Designing a nanobody against a thioredoxin-like protein

The starting design is a 118-residue nanobody (VHH), set against a thioredoxin-like fold domain-containing protein from Bacillota. It meets the target with all three CDR loops and part of its framework. Every structure and binding effect described here is computed, and would need confirming by experiment.

Target sequence: MSEFASAFNLISAVAAEEAINTQEKVILFVGRPTCPYCQRFEPKLTTVVKANNLTVDYLHSEDFSQFENIQAFRDKYGIKTVPGLLVAENGQVRVVCDSSLSEEEILDFIG

Starting nanobody: QVKLEESGGGLVQAGGSLRLSCAASGSISRIYDMGWFRQAPGKEREFVADIDLRDGKTYYADSVKGRFTIYRDNYKNTVYLQMNSLKPEDTAVYYCNAAGRNPDYHYWGQGTQVTVSS

Structure prediction before any mutation:
């Protein structure tokens, strides 16, 4: 049985914040398996990730064990809707929330 | 501003086929994706298939890969879903969806019922 975001590394909100502060580059997908727009976006991201041998972390937006931490994280980085794609690199963080990105646009955004 | 009209639903026996159509009209120049979602009673709406209108790439839920094919009409703003080898689990209301650059704006059709009898 296939599982949503199986190509990505599940991560907590606390660990994602730590990764942003300590790693040279972080690529983070924020979403949930029951969201129709996330379901549209995830196959596109998976294709890009596999074709370019990228490492992407996944934050489950409705993991209730982390509710307050996830909300604080999303508020801090401006992740207003899901799917969200966050890239942290060279001390800068950029976010896009757009399920209609093409594969080329996703790769360009990742950099 | 964008109107989506679905057709092609109906009752079919397991193993059969149906083709759904979705015609888009209105302010369609801003539409980048068209696709299909479905919702069975008591379940959340789930993704079925999508086509990126800019490059023609297609995407499918794992549950329908190899059985369903999404494609577009070269001359019209119409997207089709060819559904083969239908199973009772495919029974749902199928909704056409269109999306563009603005993530807050998605357009949905009214839905068309597909019922697969065993």
């Amino acid at each position: 049985m296939s599982e949503f975001a199986s190509a990505f590394n599940l991560i907590s909100a606390v660990a994602a914040e730590e990764a942003i502060n300590t790693q040279e580059k972080v690529i983070l997908f924020v979403g949930r398996p029951t969201c129709p727009y996330c379901q549209r976006f995830e196959p596109k991201l998976t294709t890009v990730v596999k074709a370019n041998n990228l490492t992407v972390d996944y934050l489950h937006s409705e993991d209730f064990s982390q509710f307050e931490n996830i909300q604080a994280f999303r508020d801090k980085y401006g992740i207003k809707t899901v799917p969200g794609l966050l890239v942290a690199e060279n001390g800068q963080v950029r976010v896009v929330c757009d399920s209609s990105l093409s594969e080329e646009e996703i790769l360009d955004f990742i950099g | 501003q964008v109107k989506l009209e679905e057709s092609g639903g109906g009752l079919v026996q397991a193993g059969g086929s149906l083709r759904l159509s979705c015609a888009a009209s209105g302010s369609i120049s801003r539409i980048y994706d068209m696709g299909w979602f479905r919702q069975a009673p008591g379940k959340e709406r789930e993704f079925v298939a999508d086509i990126d209108l800019r490059d023609g790439k297609t995407y499918y839920a794992d549950s329908v890969k190899g059985r369903f094919t999404i494609y577009r009409d070269n001359y019209k703003n119409t997207v089709y879903l060819q559904m083969n080898s239908l199973k009772p689990e495919d029974t749902a209301v199928y909704y056409c969806n269109a999306a563009g650059r603005n993530p807050d704006y998605h357009y949905w059709g009214q839905g068309t019922q597909v019922t697969v009898s065993s």

Numbering runs sequentially along each chain, with no antibody scheme. The site has a largely helical stretch on one side, where the target presents Pro36, Tyr37, Gln39, Arg40, Pro43 and Lys44. The nanobody's framework aromatics, Phe37, Phe47 and Trp108, lie against this stretch. On the other side, a target loop containing Ser100 and Ser102 is flanked by acidic Asp98, Glu103 and Glu105, which face basic residues of CDR2 and CDR3.

Each trial makes one or more swaps in the nanobody and is compared with the parent, the best design up to that point.

Trial 1 is Arg54Trp in CDR2. The arginine forms a salt bridge with target Glu105, hydrogen bonds to the backbone of target Ser100 and rests on Ser102, though it lies near the like-charged Lys44. Following the swap, the complex shows impaired predicted binding. The variant cannot be placed reliably, so its contacts are unknown, but an uncharged indole cannot replace the salt bridge.

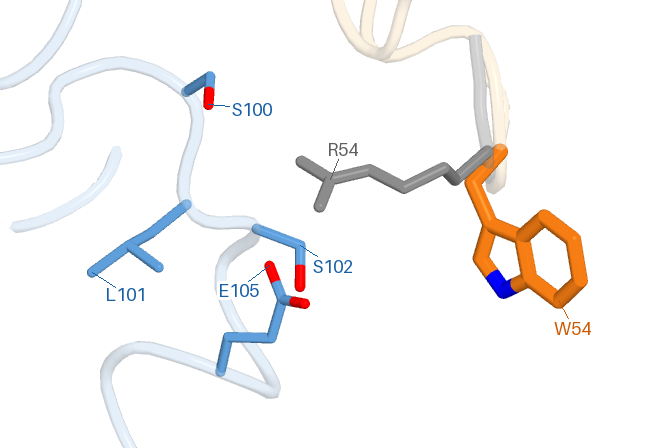
Arg54Trp beside target Ser100, Leu101, Ser102 and Glu105, with the old side chain gray, the new one orange and target residues blue. Throughout, dashed lines are the polar contacts of just the one model drawn; the description keeps to bonds found in a majority of the models.

Trial 2 is Asp33Glu in CDR1, where the aspartate pairs with target Lys44 and touches target Ser100. On this prediction, the swap would make little difference to binding. The longer glutamate keeps those contacts, reaches target Arg40 as well and hydrogen bonds to Ser100. Meanwhile the nanobody's Trp108 loses its packing on target Tyr37, which may offset the gain. The parent stays.

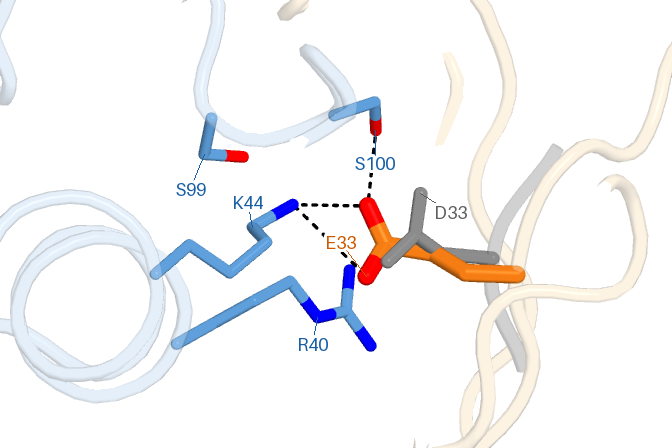
Asp33Glu with target Arg40, Lys44, Ser99 and Ser100.

Trial 3 combines Tyr59Phe in CDR2 with Gly100Thr in CDR3. The tyrosine lies against target Pro43, Lys44 and Glu103, hydrogen bonding to the last, and the glycine's backbone hydrogen bonds to target Ser100. The variant is predicted to bind far worse. No dependable pose emerges. The missing hydroxyl could be responsible, as could a branched side chain in place of glycine.

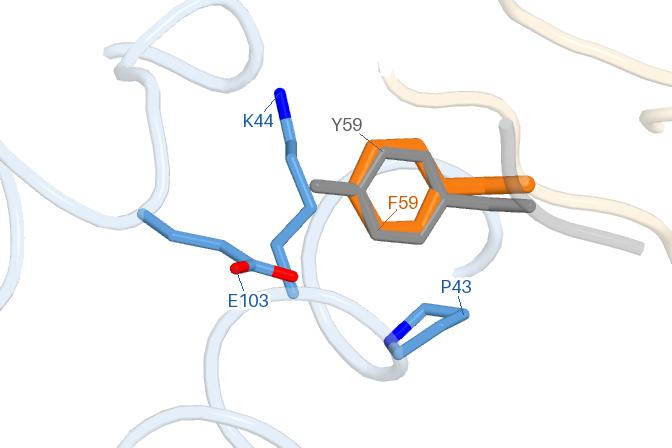
Tyr59Phe with target Pro43, Lys44 and Glu103.

Trial 4 is Asp104Leu, at a CDR3 residue with no lasting target contact. The swap leaves the nanobody an about equally good binder in the prediction. Leucine makes no lasting contact either, which probably explains the indifference, and it is not kept.

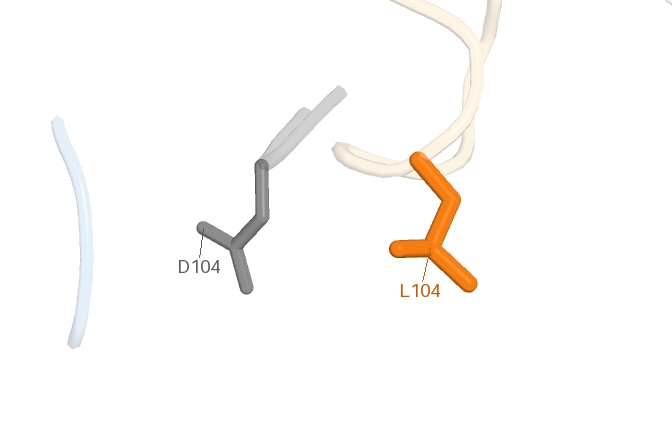
Asp104Leu, with the old binder overlaid on the new pose and no target residue near enough to draw.

Trial 5 is His106Asp in CDR3, where the histidine leans on target Tyr37. With this swap included, the nanobody is expected to outbind the parent. Aspartate keeps the packing and adds a hydrogen bond to Tyr37, and a carboxylate is a good acceptor for a tyrosine hydroxyl. That may outweigh what is lost at target Arg40, namely packing from the nanobody's Phe37 and a salt bridge from its Asp50. This variant becomes the parent.

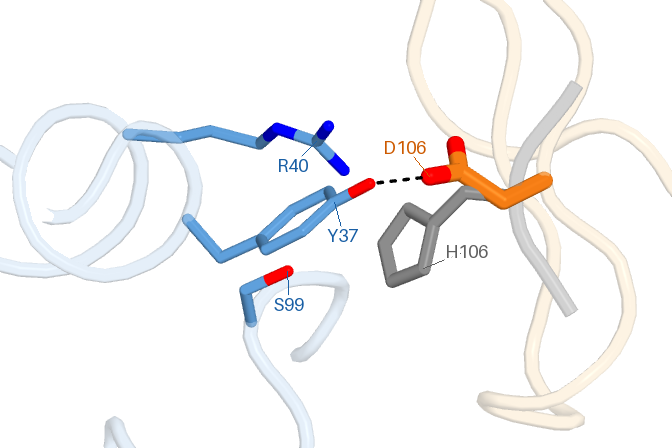
His106Asp with target Tyr37, Arg40 and Ser99.

Trial 6 is Arg54Phe, replacing the arginine that links target Glu105, Ser100 and Ser102. The nanobody carrying it falls far short of the parent in predicted binding. Its position on the target is uncertain. A phenyl ring offers neither charge nor a hydrogen bond donor, so it probably suits this polar patch poorly.

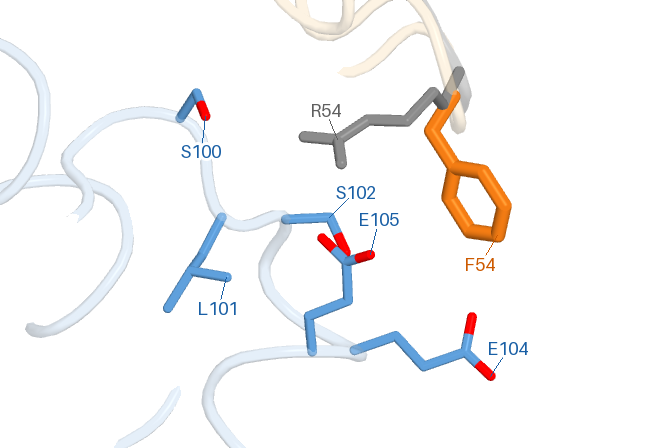
Arg54Phe with target Ser100, Leu101, Ser102, Glu104 and Glu105.

Trial 7 pairs Asp50Leu with Tyr59Val, both in CDR2. The aspartate sits against target Arg40, and the tyrosine spans target Pro43, Lys44 and Glu103. After these swaps, modelled binding is severely impaired, and no trustworthy pose is found. Leucine removes an acid from beside an arginine, while valine lacks tyrosine's reach and hydroxyl. Either could do the damage.

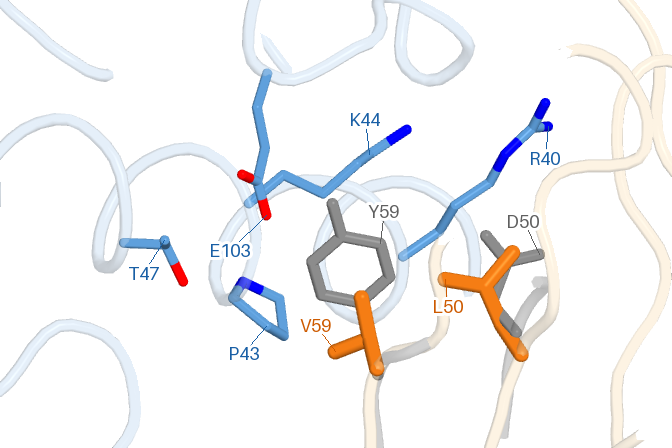
Asp50Leu and Tyr59Val with target Arg40, Pro43, Lys44, Thr47 and Glu103.

Trial 8 combines Asp52Pro and Tyr59Glu in CDR2. The aspartate only grazes target Lys44 and Ser102, while the tyrosine packs on the helical stretch and bonds to target Glu103. On this prediction, the pair would make binding much weaker. The pose is again unresolved. Glutamate might repel Glu103, and proline might distort the loop. Tyr59 looks important, but none of these trials changes it alone.

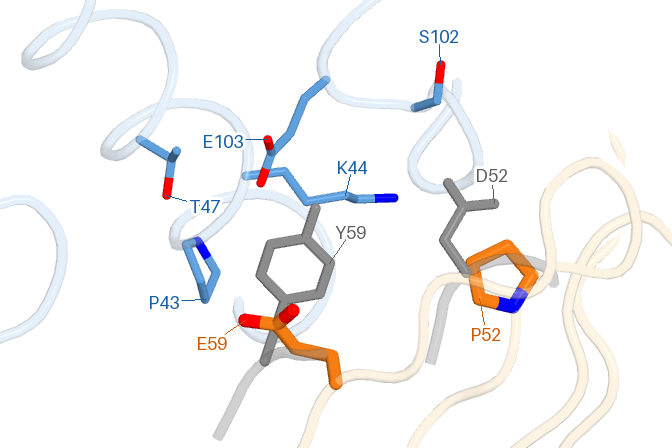
Asp52Pro and Tyr59Glu with target Pro43, Lys44, Thr47, Ser102 and Glu103.

Trial 9 is Lys57Val in CDR2. The lysine lies along target Glu103 and forms a salt bridge with it. The variant is computed to bind far worse. Valine hardly reaches Glu103, and although the nanobody's Phe37 and Asp50 recover their contacts with target Arg40, they do not compensate. This lone swap suggests that Glu103 needs a long, positively charged partner.

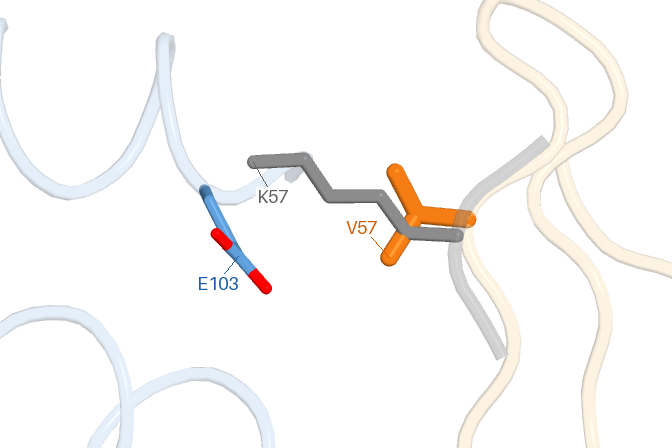
Lys57Val with target Glu103.

Trial 10 joins Asp52Ser in CDR2 to Gly100Asp in CDR3. The aspartate brushes target Lys44 and Ser102, and the glycine makes a backbone hydrogen bond to target Ser100. These swaps leave the nanobody a much weaker predicted binder. Without a reliable pose, the cause is open. Asp52 may help shape its loop, or the new acid may be unwelcome near the target's acidic residues.

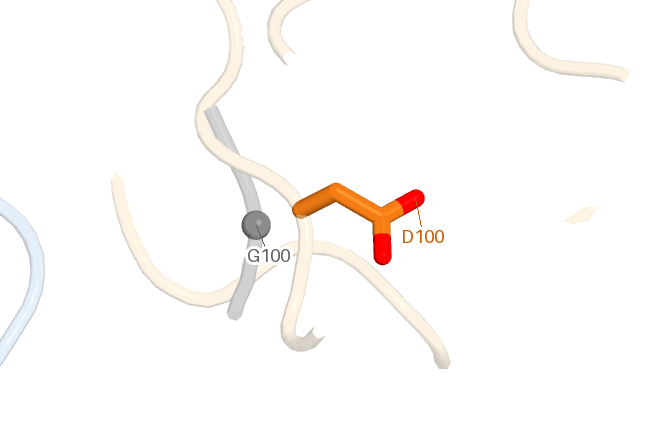
Gly100Asp, with no target residue close enough to appear.

Trial 11 makes Tyr32Val and Asp33Glu in CDR1. The tyrosine has no persistent target contact, and the aspartate pairs with target Lys44 and hydrogen bonds to target Ser100. With both included, the nanobody is expected to outbind the parent. Valine just touches Ser100, while glutamate keeps the aspartate's contacts and adds a salt bridge to target Arg40.

Elsewhere, the nanobody's Phe37 packs on Arg40 again, its Glu44 pairs with target Arg32, and its Asp62 no longer sits near the like-charged target Glu3. Better charge pairing may explain the gain. However, Asp33Glu alone was neutral on an earlier parent, so neither swap can claim the credit. Both are carried forward.

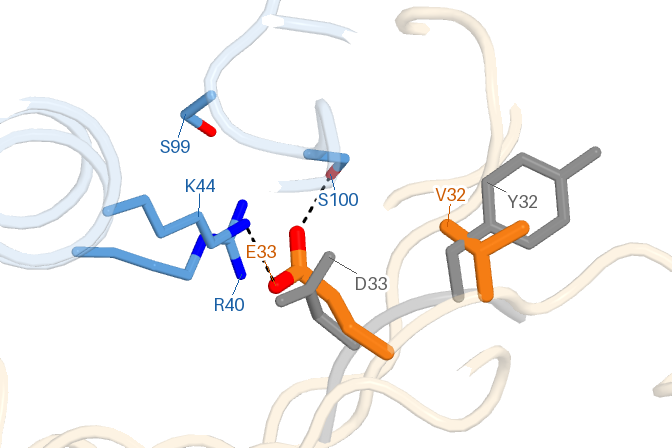
Tyr32Val and Asp33Glu with target Arg40, Lys44, Ser99 and Ser100.

Trial 12 is Asp106Glu in CDR3, where the aspartate packs against and hydrogen bonds to target Tyr37. The nanobody carrying it underperforms the parent in modelled binding. Glutamate keeps both interactions and even adds a salt bridge to target Arg40, so the contacts do not explain the decline. An extra salt bridge is no guarantee of a better design.

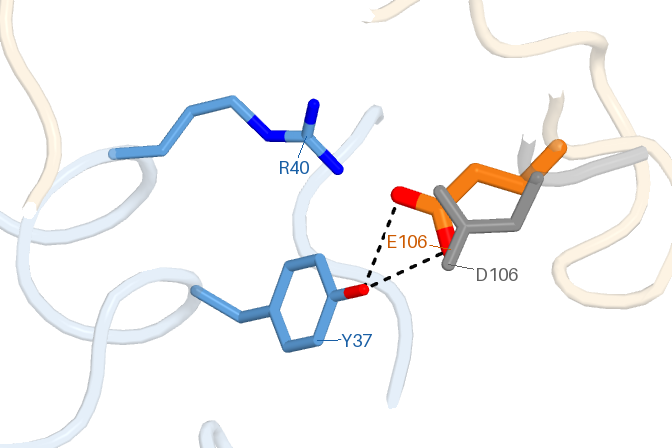
Asp106Glu with target Tyr37 and Arg40.

Trial 13 combines Arg54Lys in CDR2 with Arg101Lys in CDR3. Both arginines pair with target Glu105, and Arg54 also engages target Ser100 and Ser102. Following these swaps, predicted binding is greatly impaired. Lys101 keeps its salt bridge, but Lys54 holds no steady contact. The hydrogen bond to target Ser100 from the nanobody's Glu33 goes, while one from its Gly100 returns. Position 54 is the likelier cause, suggesting that charge alone cannot replace arginine's reach and hydrogen bonding, though the swaps are not separated.

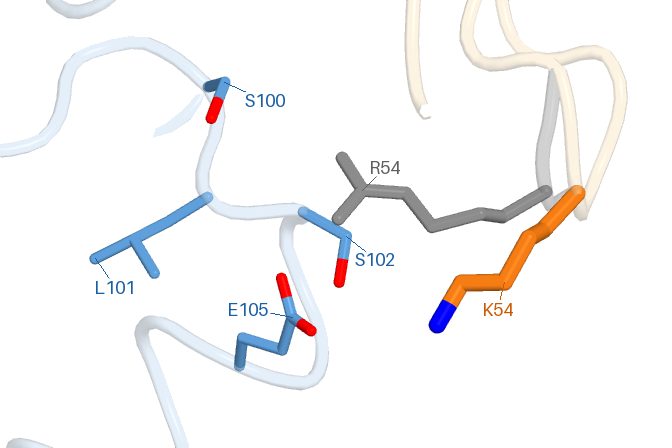
Arg54Lys with target Ser100, Leu101, Ser102 and Glu105.

Trial 14 is Val32Ser with Met34Ile in CDR1. The valine skims target Ser100, and the methionine has no regular target contact. On this prediction, binding would be much weaker. The new residues touch the target as little as the old ones. The nanobody's Glu33 loses its hydrogen bond to target Ser100 and its Glu44 loses the salt bridge to target Arg32, while its Gly100 regains a backbone bond to Ser100. These shifts hardly explain so large a drop. Position 34 usually faces a nanobody's core, so altered loop support is one possibility.

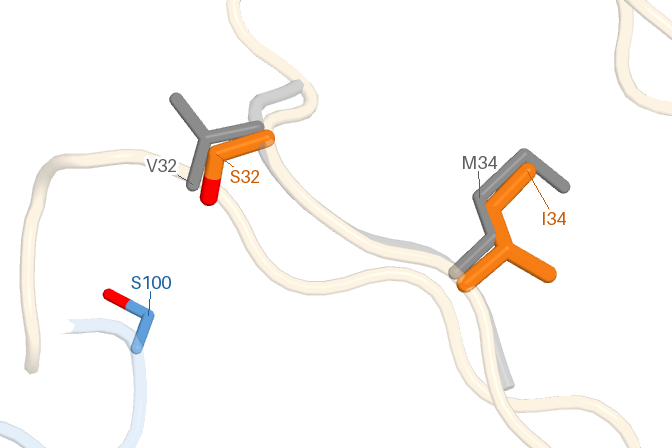
Val32Ser and Met34Ile with target Ser100.

Trial 15 is Tyr105Asp in CDR3, where the tyrosine makes no sustained target contact. The variant is predicted to bind better, and it becomes the parent. Aspartate makes no such contact either, and the nanobody's Glu44 loses its salt bridge to target Arg32. The contacts do not account for the gain, which might come from loop shape or longer-range electrostatics.

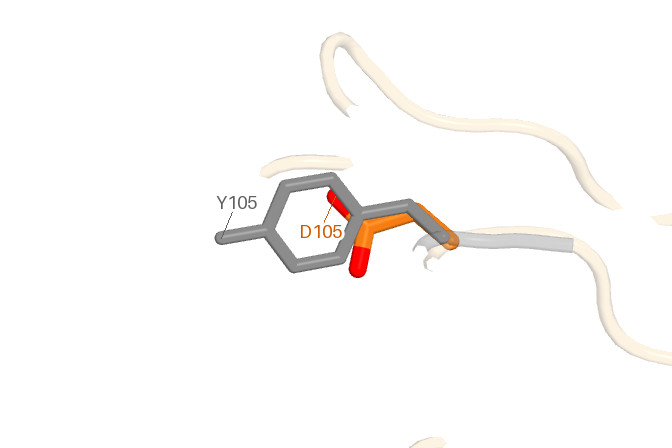
Tyr105Asp, with no target residue within drawing range.

Trial 16 pairs Gly100Ser with Asp104Arg in CDR3. The glycine by now only grazes target Ser100, and the aspartate has no steady contact. The swaps leave the nanobody a stronger predicted binder, and both are kept. The new serine has no lasting contact, but Arg104 packs on target Asp98, forms a salt bridge with it and hydrogen bonds to target Ser100, despite lying near the positive Arg40.

The nanobody's Arg101 also gains bonds to Asp98 and the Ser100 backbone, and its Asp106 trades the hydrogen bond to target Tyr37 for a salt bridge to Arg40. This polar network plausibly explains the gain, although the serine may help to arrange it.

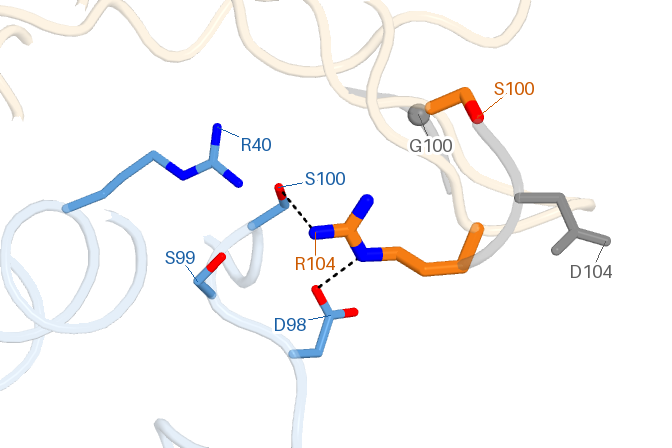
Gly100Ser and Asp104Arg with target Arg40, Asp98, Ser99 and Ser100, the old binder overlaid on the new pose.

Trial 17 is Arg54Tyr. The arginine still pairs with target Glu105, bonds to the backbone of target Ser100 and rests on Ser102. With this swap included, the nanobody is expected to underperform the parent. Tyrosine keeps none of these contacts steadily. Taken with tryptophan, phenylalanine and lysine, this suggests that the position needs arginine's combination of length, charge and hydrogen bond donors.

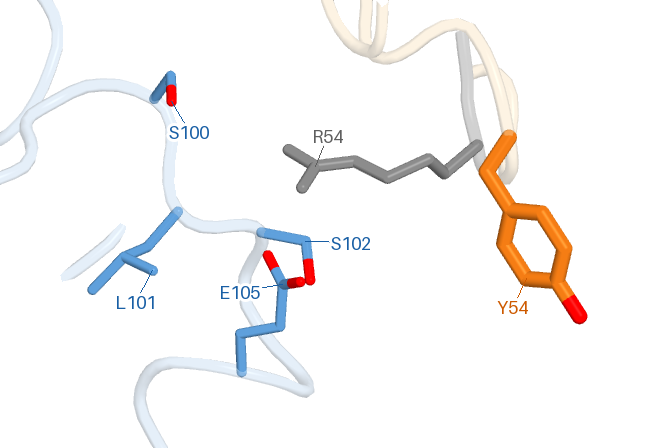
Arg54Tyr with target Ser100, Leu101, Ser102 and Glu105.

Trial 18 combines Arg30Ile in CDR1 with Arg104Asp in CDR3. Arg30 has no stable target contact, while Arg104 engages target Asp98 and Ser100. The nanobody carrying both trails the parent in computed binding. Neither new residue holds on to the target. The nanobody's Arg101 loses its bond to the Ser100 backbone, its Asp106 gives up the Arg40 salt bridge for the Tyr37 hydrogen bond, and its Pro103 settles against Asp98. Undoing much of the CDR3 network is the likely cause, though Arg30Ile may contribute.

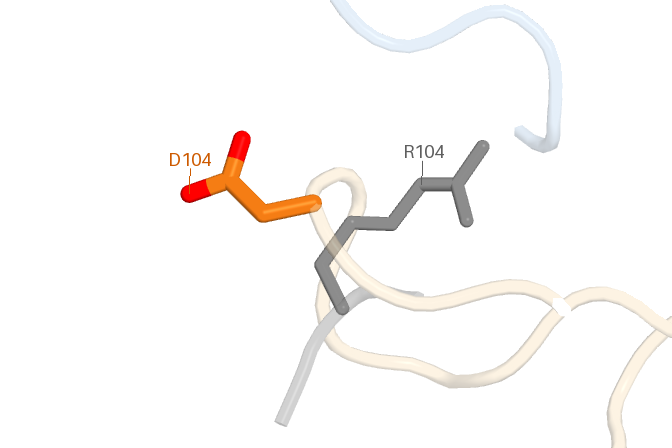
Arg104Asp, with the old binder overlaid on the new pose and no target residue near enough to show.

The best design overall is the one from trial 16. It carries Tyr32Val, Asp33Glu, Gly100Ser, Asp104Arg, Tyr105Asp and His106Asp, has a confidently modelled interface, and is predicted to bind far better than the starting nanobody.

Final nanobody: QVKLEESGGGLVQAGGSLRLSCAASGSISRIVEMGWFRQAPGKEREFVADIDLRDGKTYYADSVKGRFTIYRDNYKNTVYLQMNSLKPEDTAVYYCNAASRNPRDDYWGQGTQVTVSS

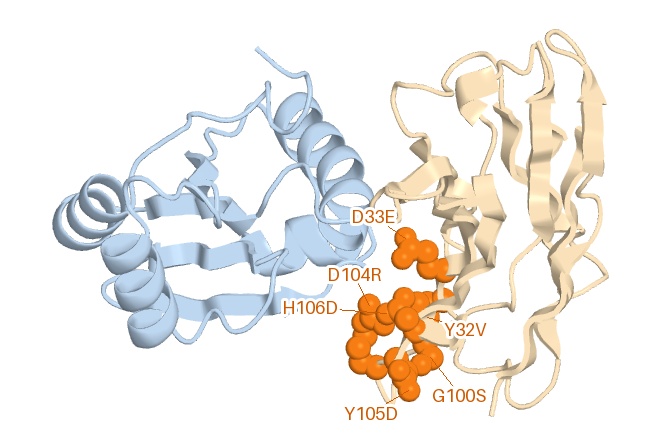
The whole final complex, with the target pale blue, the nanobody pale orange and the side chains that differ from the start as orange spheres.

The predictions favor a binder that answers both charged sides of this site. The acidic side wants long, basic side chains: the nanobody's Arg54 for target Glu105 and the Ser100 backbone, Lys57 for Glu103, and Arg101 and Arg104 around Asp98. The basic side wants acids, with the nanobody's Glu33 reaching target Arg40 and Lys44, Asp50 beside Arg40, and Asp106 against Tyr37 and Arg40. Aromatics supply the packing, with the nanobody's Phe37, Phe47 and Trp108 on the helical stretch and Tyr59 linking it to target Glu103.

In the binder, the predictions argue against aromatics at 54, a short hydrophobic residue at 57 and the longer glutamate at 106. Evidence from paired swaps, which is less certain, also discourages lysine at 54, threonine or aspartate at 100, and replacing Asp50, Asp52 or Tyr59. Positions with little or no target contact deserve care too, since the predictions favor aspartate over tyrosine at 105 and keeping Val32 together with Met34.